A minibinder and its variants against WtpC

The surface that this 68-residue minibinder covered on WtpC, the ATP-binding protein of a molybdate/tungstate importer, was built mostly from loops, with a smaller share from helices. It presented aromatic rings and methionines among acidic and basic side chains, along with stretches of backbone open to hydrogen bonding.

Target sequence: MADVTLDAVRKDYHDTTALNGVSLTVSDGEILGVLGPSGCGKTTTLRTVAGFETPTDGAVRFDGEDVTNVPPENRNVGLVFQEYALFDNMTVAENVAFGLKMRGVGKRERRNRAEELLEMLDIGEMGDRDPTTLSGGQQQRVGLARALAIEPNVLLLDEPMTGLDAQLKARLRTEIGALLAELDVTGLYVTHDQEEAMVMCDRVAVLNEGRVEQVGTPREIYESPANEFVSEFVALDAPDLPFVSW

Starting binder sequence: GKLTKKEIERMAKEYIKYKGIKNPEQIKKAVDRVVERVKEKYGGDISNAEVDDVLEIAKEIVEEVINE

In silico complex, binder last:
Amino acid sequence: MADVTLDAVRKDYHDTTALNGVSLTVSDGEILGVLGPSGCGKTTTLRTVAGFETPTDGAVRFDGEDVTNVPPENRNVGLVFQEYALFDNMTVAENVAFGLKMRGVGKRERRNRAEELLEMLDIGEMGDRDPTTLSGGQQQRVGLARALAIEPNVLLLDEPMTGLDAQLKARLRTEIGALLAELDVTGLYVTHDQEEAMVMCDRVAVLNEGRVEQVGTPREIYESPANEFVSEFVALDAPDLPFVSW
Amino acid sequence: GKLTKKEIERMAKEYIKYKGIKNPEQIKKAVDRVVERVKEKYGGDISNAEVDDVLEIAKEIVEEVINE
Repeated sequence: MADVTLDAVRKDYHDTTALNGVSLTVSDGEILGVLGPSGCGKTTTLRTVAGFETPTDGAVRFDGEDVTNVPPENRNVGLVFQEYALFDNMTVAENVAFGLKMRGVGKRERRNRAEELLEMLDIGEMGDRDPTTLSGGQQQRVGLARALAIEPNVLLLDEPMTGLDAQLKARLRTEIGALLAELDVTGLYVTHDQEEAMVMCDRVAVLNEGRVEQVGTPREIYESPANEFVSEFVALDAPDLPFVSW
Repeated sequence: GKLTKKEIERMAKEYIKYKGIKNPEQIKKAVDRVVERVKEKYGGDISNAEVDDVLEIAKEIVEEVINE
């Protein structure tokens, strides 16, 4: 996959600034979590990397190449977004292959790719099934397969576990986290769930009011907060973090 | 297989955004045009629409929007 860089990215809407000089780097094979309060710029950051939003100022680069004004179809990004849920009217394999279909890949080739990914994700026998018959965990694996089908430069995950019960989330964090690491995925992982980010991501960026307050490993963010905002932000959930043994 | 209006709108929207159309008003207009053209192709009953037809129509609409 690719290195991803945001360089002083600003994004204004008519009456508000969503991003106010955001600089972030996601290294090849790294999962960078993005945390912060509601309205801090998490979703706008993802959409700017995807090419759904054009920054007002600054740049987005993949492997050092400026892609700021490149449309989504030419950025080659994989999307695991809640609004991109599985299509109930398509089989599992058809869902996985949908991005390839939009790119004009022929039926046989895209089916073969879909089956390869389903096998890789331990759901290989499910290609012809109706996605509504799958468990929540199986549906998550199908969504991941769909995002990977186009061989993306980066995987963009927007609240991928929202709506799942706590027991299922805990299991999926382990399973999906191990899988992303095994596949050496480069990813940007947006969540409001602090434990999810601290467990699944290699580094975490804490955003506030469109600015980056701190970037570091989960341990660095927790043990060495850069400022009072970060300190107070992580203190709210500190007892629930698995790496905290106090 | 059979598609609901909501599903047709979503497929169209995903394709339109994928092609780089970002203006929300343009996206809405383009999606509405896709739905209307699907209805015309299927004699007013969009429940018979196939995915391939929705995507081909979406492609045509995107080309029209770009040339406007």

All structures and changes in binding described here were computed, and none was measured at the bench.

The binder's first helix supplied most of the starting interface. Its E7, R10, M11 and E14 lay along a target patch that included Y84, F87, N89, M90 and F98, and its Y15 met target M102. Further along, binder Y18 and K19 faced target E73, while K17 and the loop residue K22 reached target F52. From the binder's third helix, V51, D52 and L55 gathered around target K101. Each step made a substitution in the current lead, the best design up to that point, and was judged against it.

The first step, R10F, scored far below the starting design. In the first helix, the arginine had rested against target Y84, A85 and F87 and hydrogen-bonded to the backbone of Y84 and A85. A phenylalanine side chain cannot make those bonds, which may explain the loss, although the variant had no reliable modelled position on the target. R10 stayed.

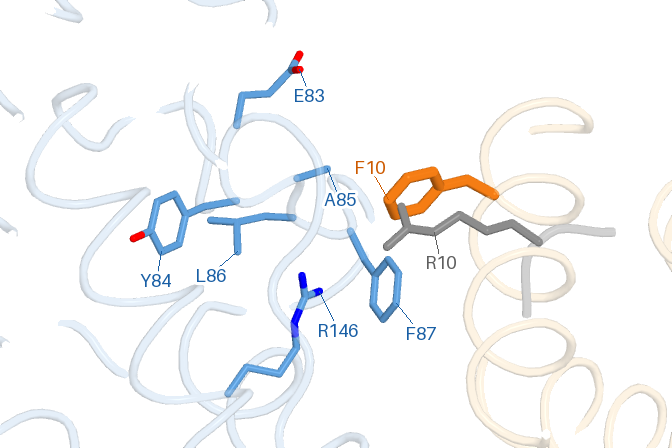
R10F beside target Y84, A85, F87 and R146, with the old side chain in gray, the new one in orange and target residues in blue. Throughout, dashed lines are the polar contacts of just the one model drawn; a bond that most other predictions lack is treated as absent in the text.

K17Q, later in the same helix, was predicted to improve binding. Lysine and glutamine both leaned on target F52, so the contacts did not explain the gain. One possibility is that a neutral amide suited a site near target R47 better than a positive charge did. The variant became the current lead.

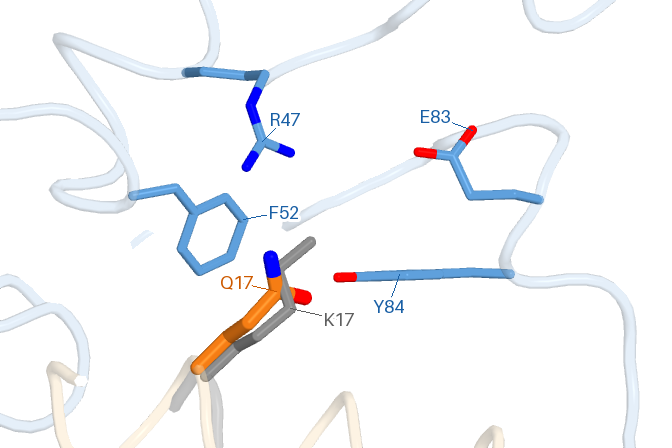
K17Q with target R47, F52, E83 and Y84.

The next step, E14D, was predicted to destabilize the complex severely. Aspartate kept both the charge of this first-helix position and its contact with target Y84, while binder E7 lost touch with target N89. These modest changes did not clearly account for so large an effect, though the extra methylene of glutamate may have allowed a better fit against the ring. E14 was retained.

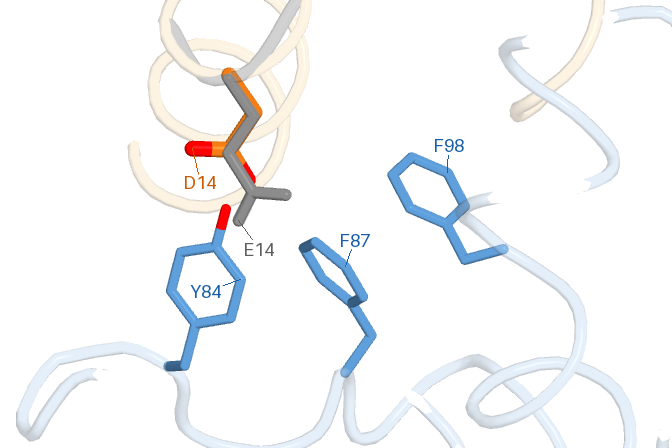
E14D among target Y84, F87 and F98.

Q17I scored far below the current lead and was dropped. Isoleucine still touched target F52, as glutamine had, so being hydrophobic and next to a ring was evidently not enough. Its branching close to the backbone, or its lack of a polar tip, may have been the difficulty.

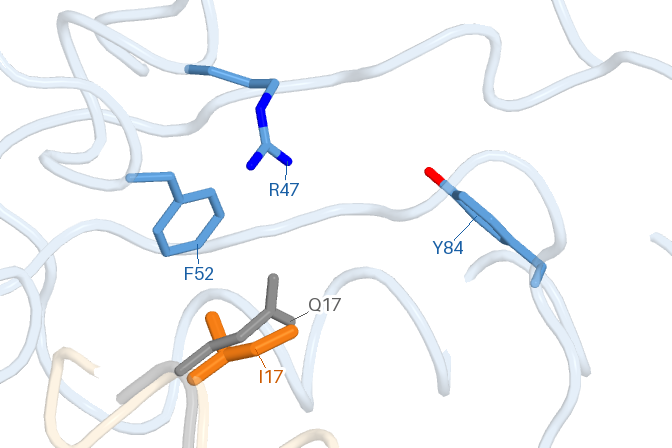
Q17I with target R47, F52 and Y84.

With Y18D, near the end of the first helix, binding was predicted to be impaired. Tyrosine had lain against target E73 and R103, with a hydrogen bond between its own backbone and that of E73. Aspartate kept that bond, added hydrogen bonding to the E73 backbone and formed a salt bridge with R103, and binder L55 gained contact with target M102. However, the new negative charge sat close to E73, and binder R10 and E14 no longer nestled against target Y84. Those costs apparently outweighed the gains, and Y18 remained.

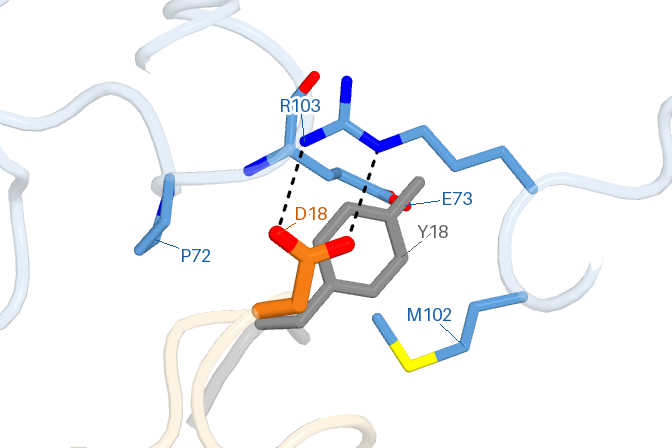
Y18D alongside target P72, E73, M102 and R103.

K22N, in the loop after the first helix, left predicted binding essentially unchanged. Asparagine preserved the contact with target F52 but gave up the lysine's hydrogen bond to target T54, and binder E7 parted from target N89. Neither lost interaction therefore seemed to contribute much. The current lead kept K22.

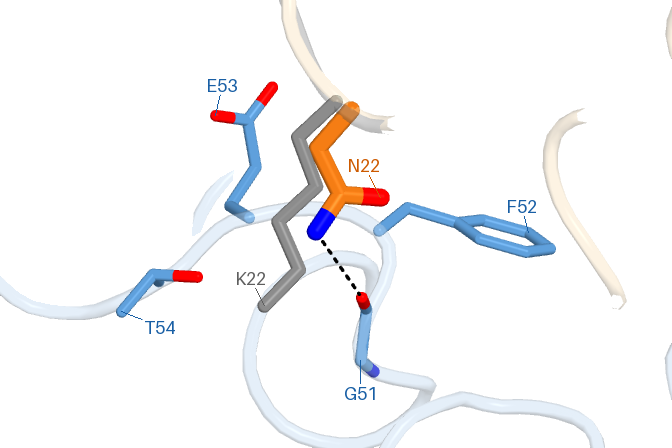
K22N next to target G51, F52, E53 and T54.

In the third helix, D52Q was predicted to impair binding greatly. The aspartate had formed a salt bridge with target K101, and with glutamine the binder could not be placed on the target with confidence. An amide can hydrogen-bond but offers lysine no opposite charge, which suggested that the ion pair mattered here. D52 was kept.

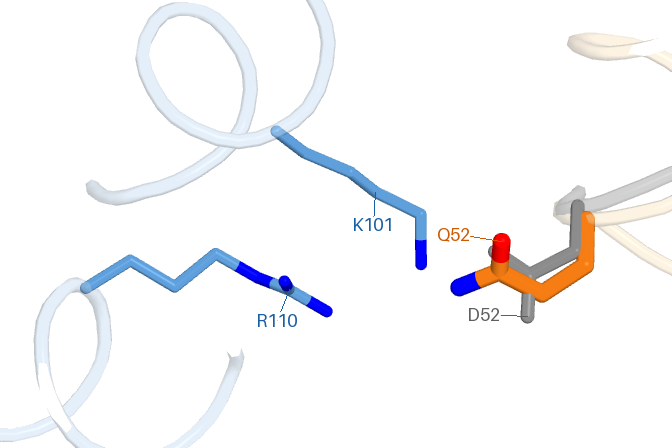
D52Q, overlaid on the earlier design's pose, with target K101 and R110.

Q17T scored below the current lead, so glutamine stayed. Threonine maintained the contact with target F52, while the one between binder E7 and target N89 disappeared. Like isoleucine, threonine branches at its beta carbon, a shape that helices tend to disfavor. It is also shorter than glutamine, and polarity alone apparently did not make up for these differences.

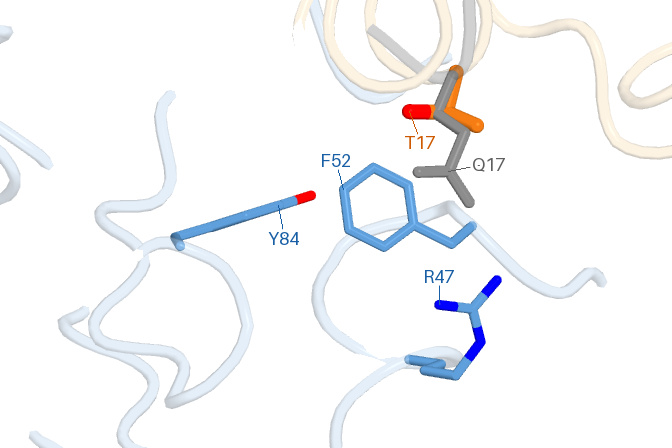
Q17T with target R47, F52 and Y84.

V51H was predicted to destabilize the complex strongly and was set aside. The valine, in the third helix, had fitted against target M90 and K101, whereas the histidine variant yielded no dependable arrangement of the two proteins. A larger, more polar ring was probably a poor match for a space bordered by methionine and the hydrocarbon stem of lysine.

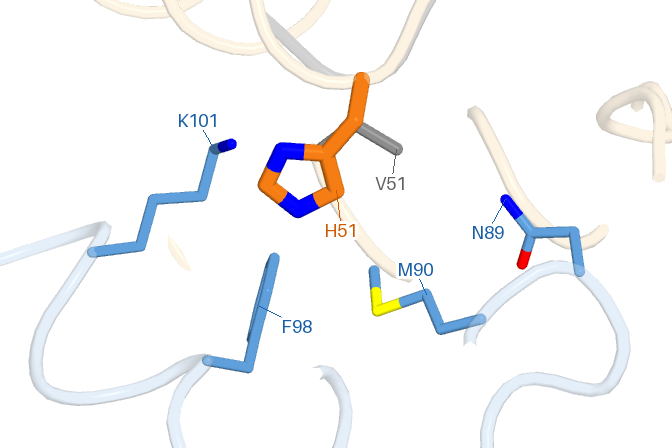
V51H, overlaid on the earlier design's pose, with target N89, M90, F98 and K101.

R10Q scored above the current lead. Glutamine stayed against target Y84 and F87 and kept the hydrogen bond to the A85 backbone, though not the one to Y84. It also removed a positive charge that had sat near target R146, plausibly relieving repulsion. Nearby, the backbone of binder K2 gained a hydrogen bond to target N89, and binder E7 traded its contact with N89 for one with target F87 and a hydrogen bond to the target D88 backbone. R10Q was carried forward with K17Q.

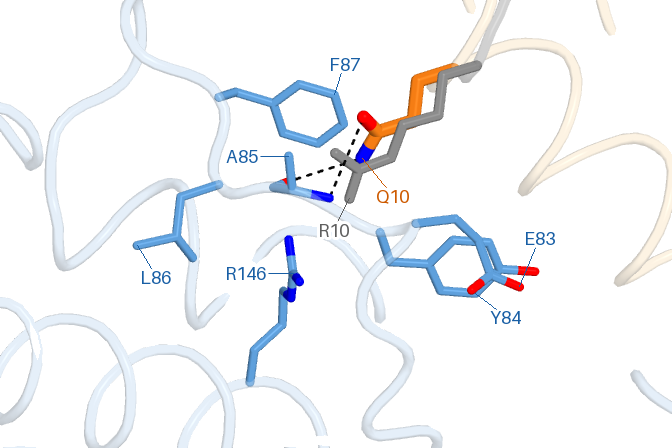
R10Q beside target Y84, A85, F87 and R146.

L3M, in the binder's N-terminal loop, was predicted to stabilize the complex. Leucine had only grazed target N89, whereas the longer, more flexible methionine settled against it. Binder E7 regained its contact with N89 as well, while the hydrogen bond from the K2 backbone was lost. Closer packing around N89 was the likely benefit, and M3 became part of the current lead.

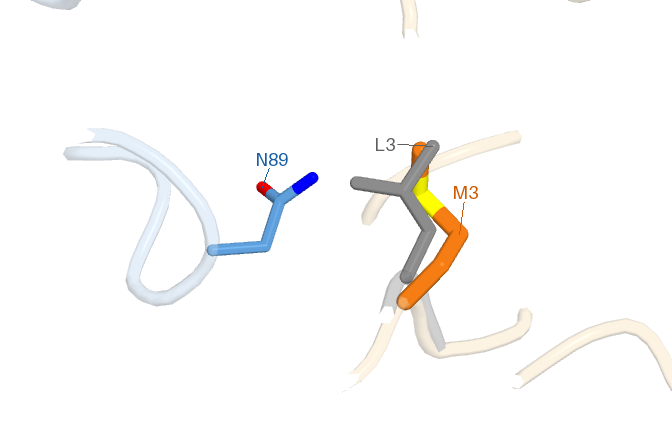
L3M and target N89.

K19M, at the end of the first helix, scored far below this lead. The lysine had lain along target E73 and formed a salt bridge with it, and the variant's position on the target was uncertain. Because methionine has a similar unbranched shape but no charge, the result pointed to the positive charge as the useful feature. K19 was retained.

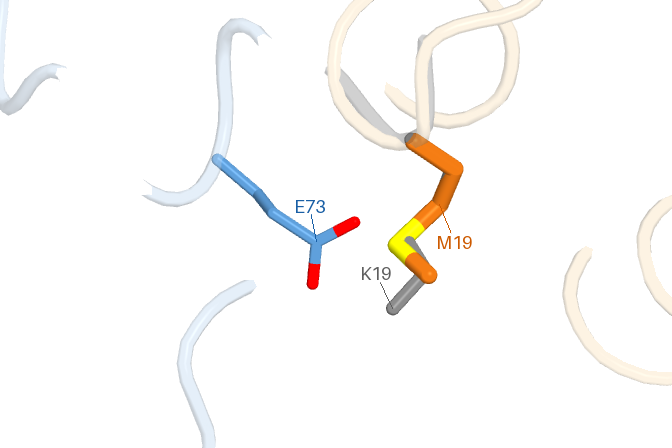
K19M, overlaid on the earlier design's pose, with target E73.

Q10W was predicted to impair binding severely and was not kept. Glutamine had fitted against target Y84 and F87 while bonding to the A85 backbone, and no trustworthy model of the complex emerged with tryptophan. As with phenylalanine, a bulky, rigid ring probably could not reproduce that polar contact, despite the aromatic neighbors.

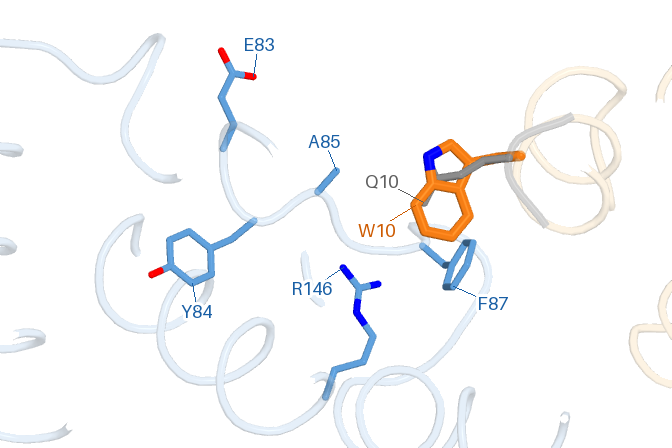
Q10W among target E83, Y84, A85, F87 and R146.

Q17I, now made in the lead carrying M3 and Q10, again scored far below its parent. By this stage Q17 both touched target F52 and hydrogen-bonded to target Y84, and isoleucine preserved only the F52 contact. The matching outcomes in two backgrounds supported a preference for a long, polar side chain, and Q17 stayed.

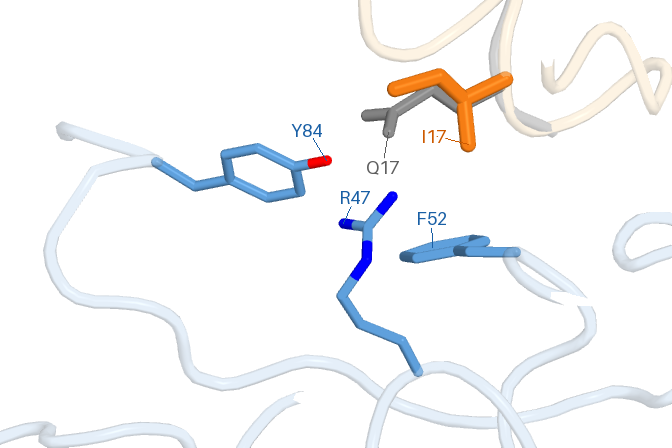
Q17I shown with target R47, F52 and Y84.

Y18K was predicted to destabilize the complex greatly. The tyrosine had bridged target E73 and R103, but the lysine variant was too uncertainly placed for its contacts to be read. Lysine might have attracted E73, yet it could also have repelled R103. Taken with Y18D, this suggested that a broad, neutral ring suited these oppositely charged neighbors better than either charge did. The current lead was unchanged.

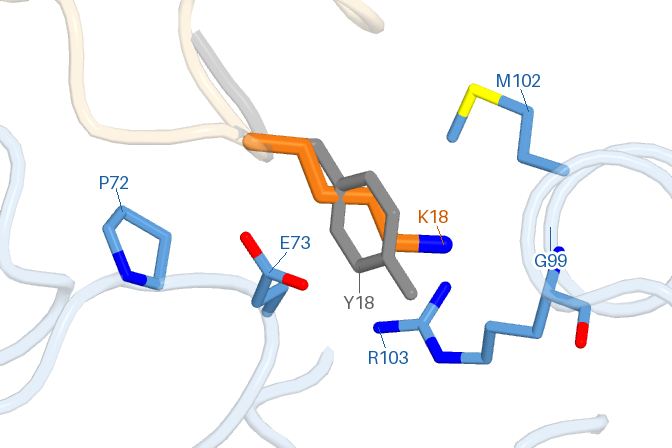
Y18K, overlaid on the earlier design's pose, with target P72, E73, M102 and R103.

Q10V scored far below the current lead and was discarded. The binder again lacked a well-defined position on the target. Valine is short, beta-branched and nonpolar, so it could not replace the glutamine's hydrogen bond to the target A85 backbone and may have fitted poorly against Y84 and F87. Excess bulk thus seemed an incomplete explanation for the losses at position 10.

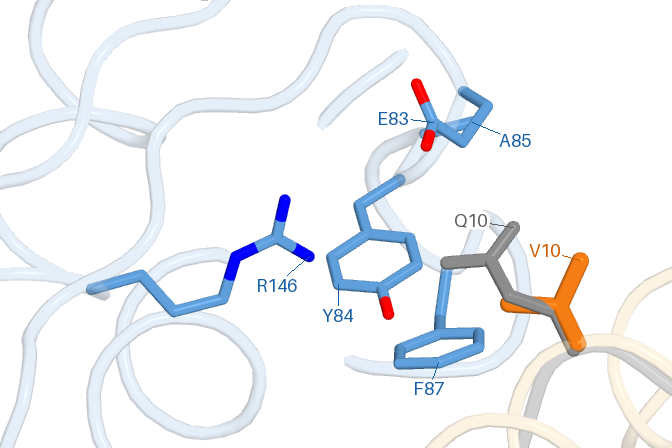
Q10V, overlaid on the earlier design's pose, with target Y84, A85, F87 and R146.

E7A, early in the first helix, was predicted to improve binding and was carried forward. Glutamate had contacted target F87 and N89 and hydrogen-bonded to the backbone of D88 and N89, but its charge lay near that of D88. Alanine only brushed F87 and N89, while binder G1 gained a backbone-to-backbone hydrogen bond with target D88. Relief of repulsion, perhaps helped by that new bond, appeared to be worth more than the contacts given up.

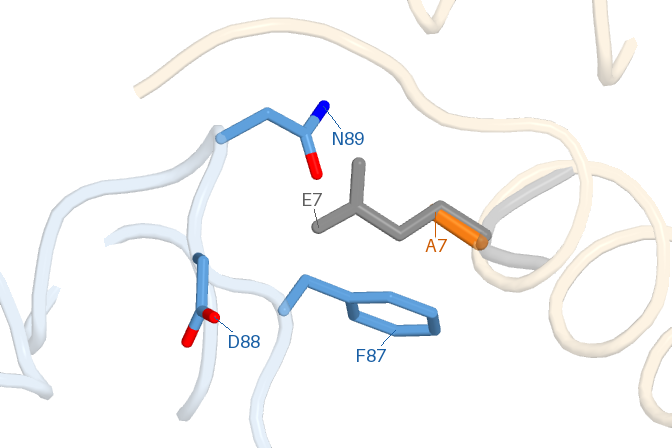
E7A with target F87, D88 and N89.

The best design overall was L3M+E7A+R10Q+K17Q, which scored far above the starting design and had a confidently predicted interface.

Final binder sequence: GKMTKKAIEQMAKEYIQYKGIKNPEQIKKAVDRVVERVKEKYGGDISNAEVDDVLEIAKEIVEEVINE

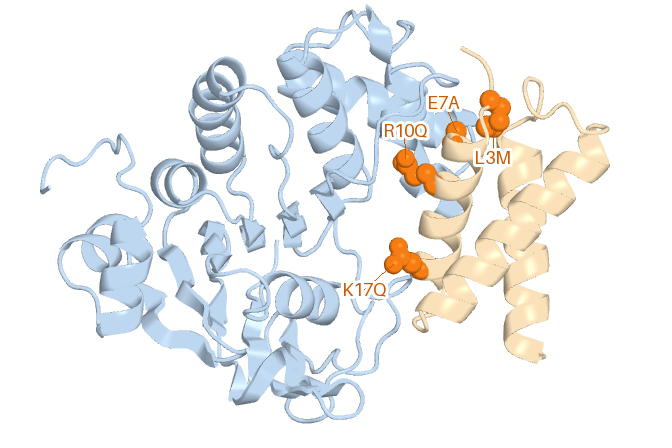
The whole final complex, with the target in pale blue, the binder in pale orange and the side chains of L3M+E7A+R10Q+K17Q as orange spheres.

Across these variants, the predictions favored long, polar binder side chains around the target's aromatic rings. Glutamine did best at position 10, where it met target Y84 and F87 and bonded to the A85 backbone, and at position 17, where it reached target F52 and Y84. Position 14 favored glutamate over the shorter aspartate. Aromatic residues or valine at position 10, and beta-branched residues at position 17, were the choices to avoid.

The preferred packing came from binder methionine at position 3 against target N89, tyrosine at 18 across target E73 and R103, and a compact valine rather than histidine at 51 beside target M90. Binder M11, Y15 and L55 covered the target's hydrophobic patch around F87, F98 and M102, but they were never varied, so their preferences remained untested. Position 22 accepted either lysine or asparagine.

For charge, the predictions favored clear partners, with lysine at binder position 19 opposite target E73 and aspartate at 52 opposite target K101. Where a like charge lay close, they favored neutral side chains, namely a small alanine at 7 near target D88, glutamine at 10 near target R146 and tyrosine at 18 between target E73 and R103, even when a charged residue offered additional hydrogen bonds.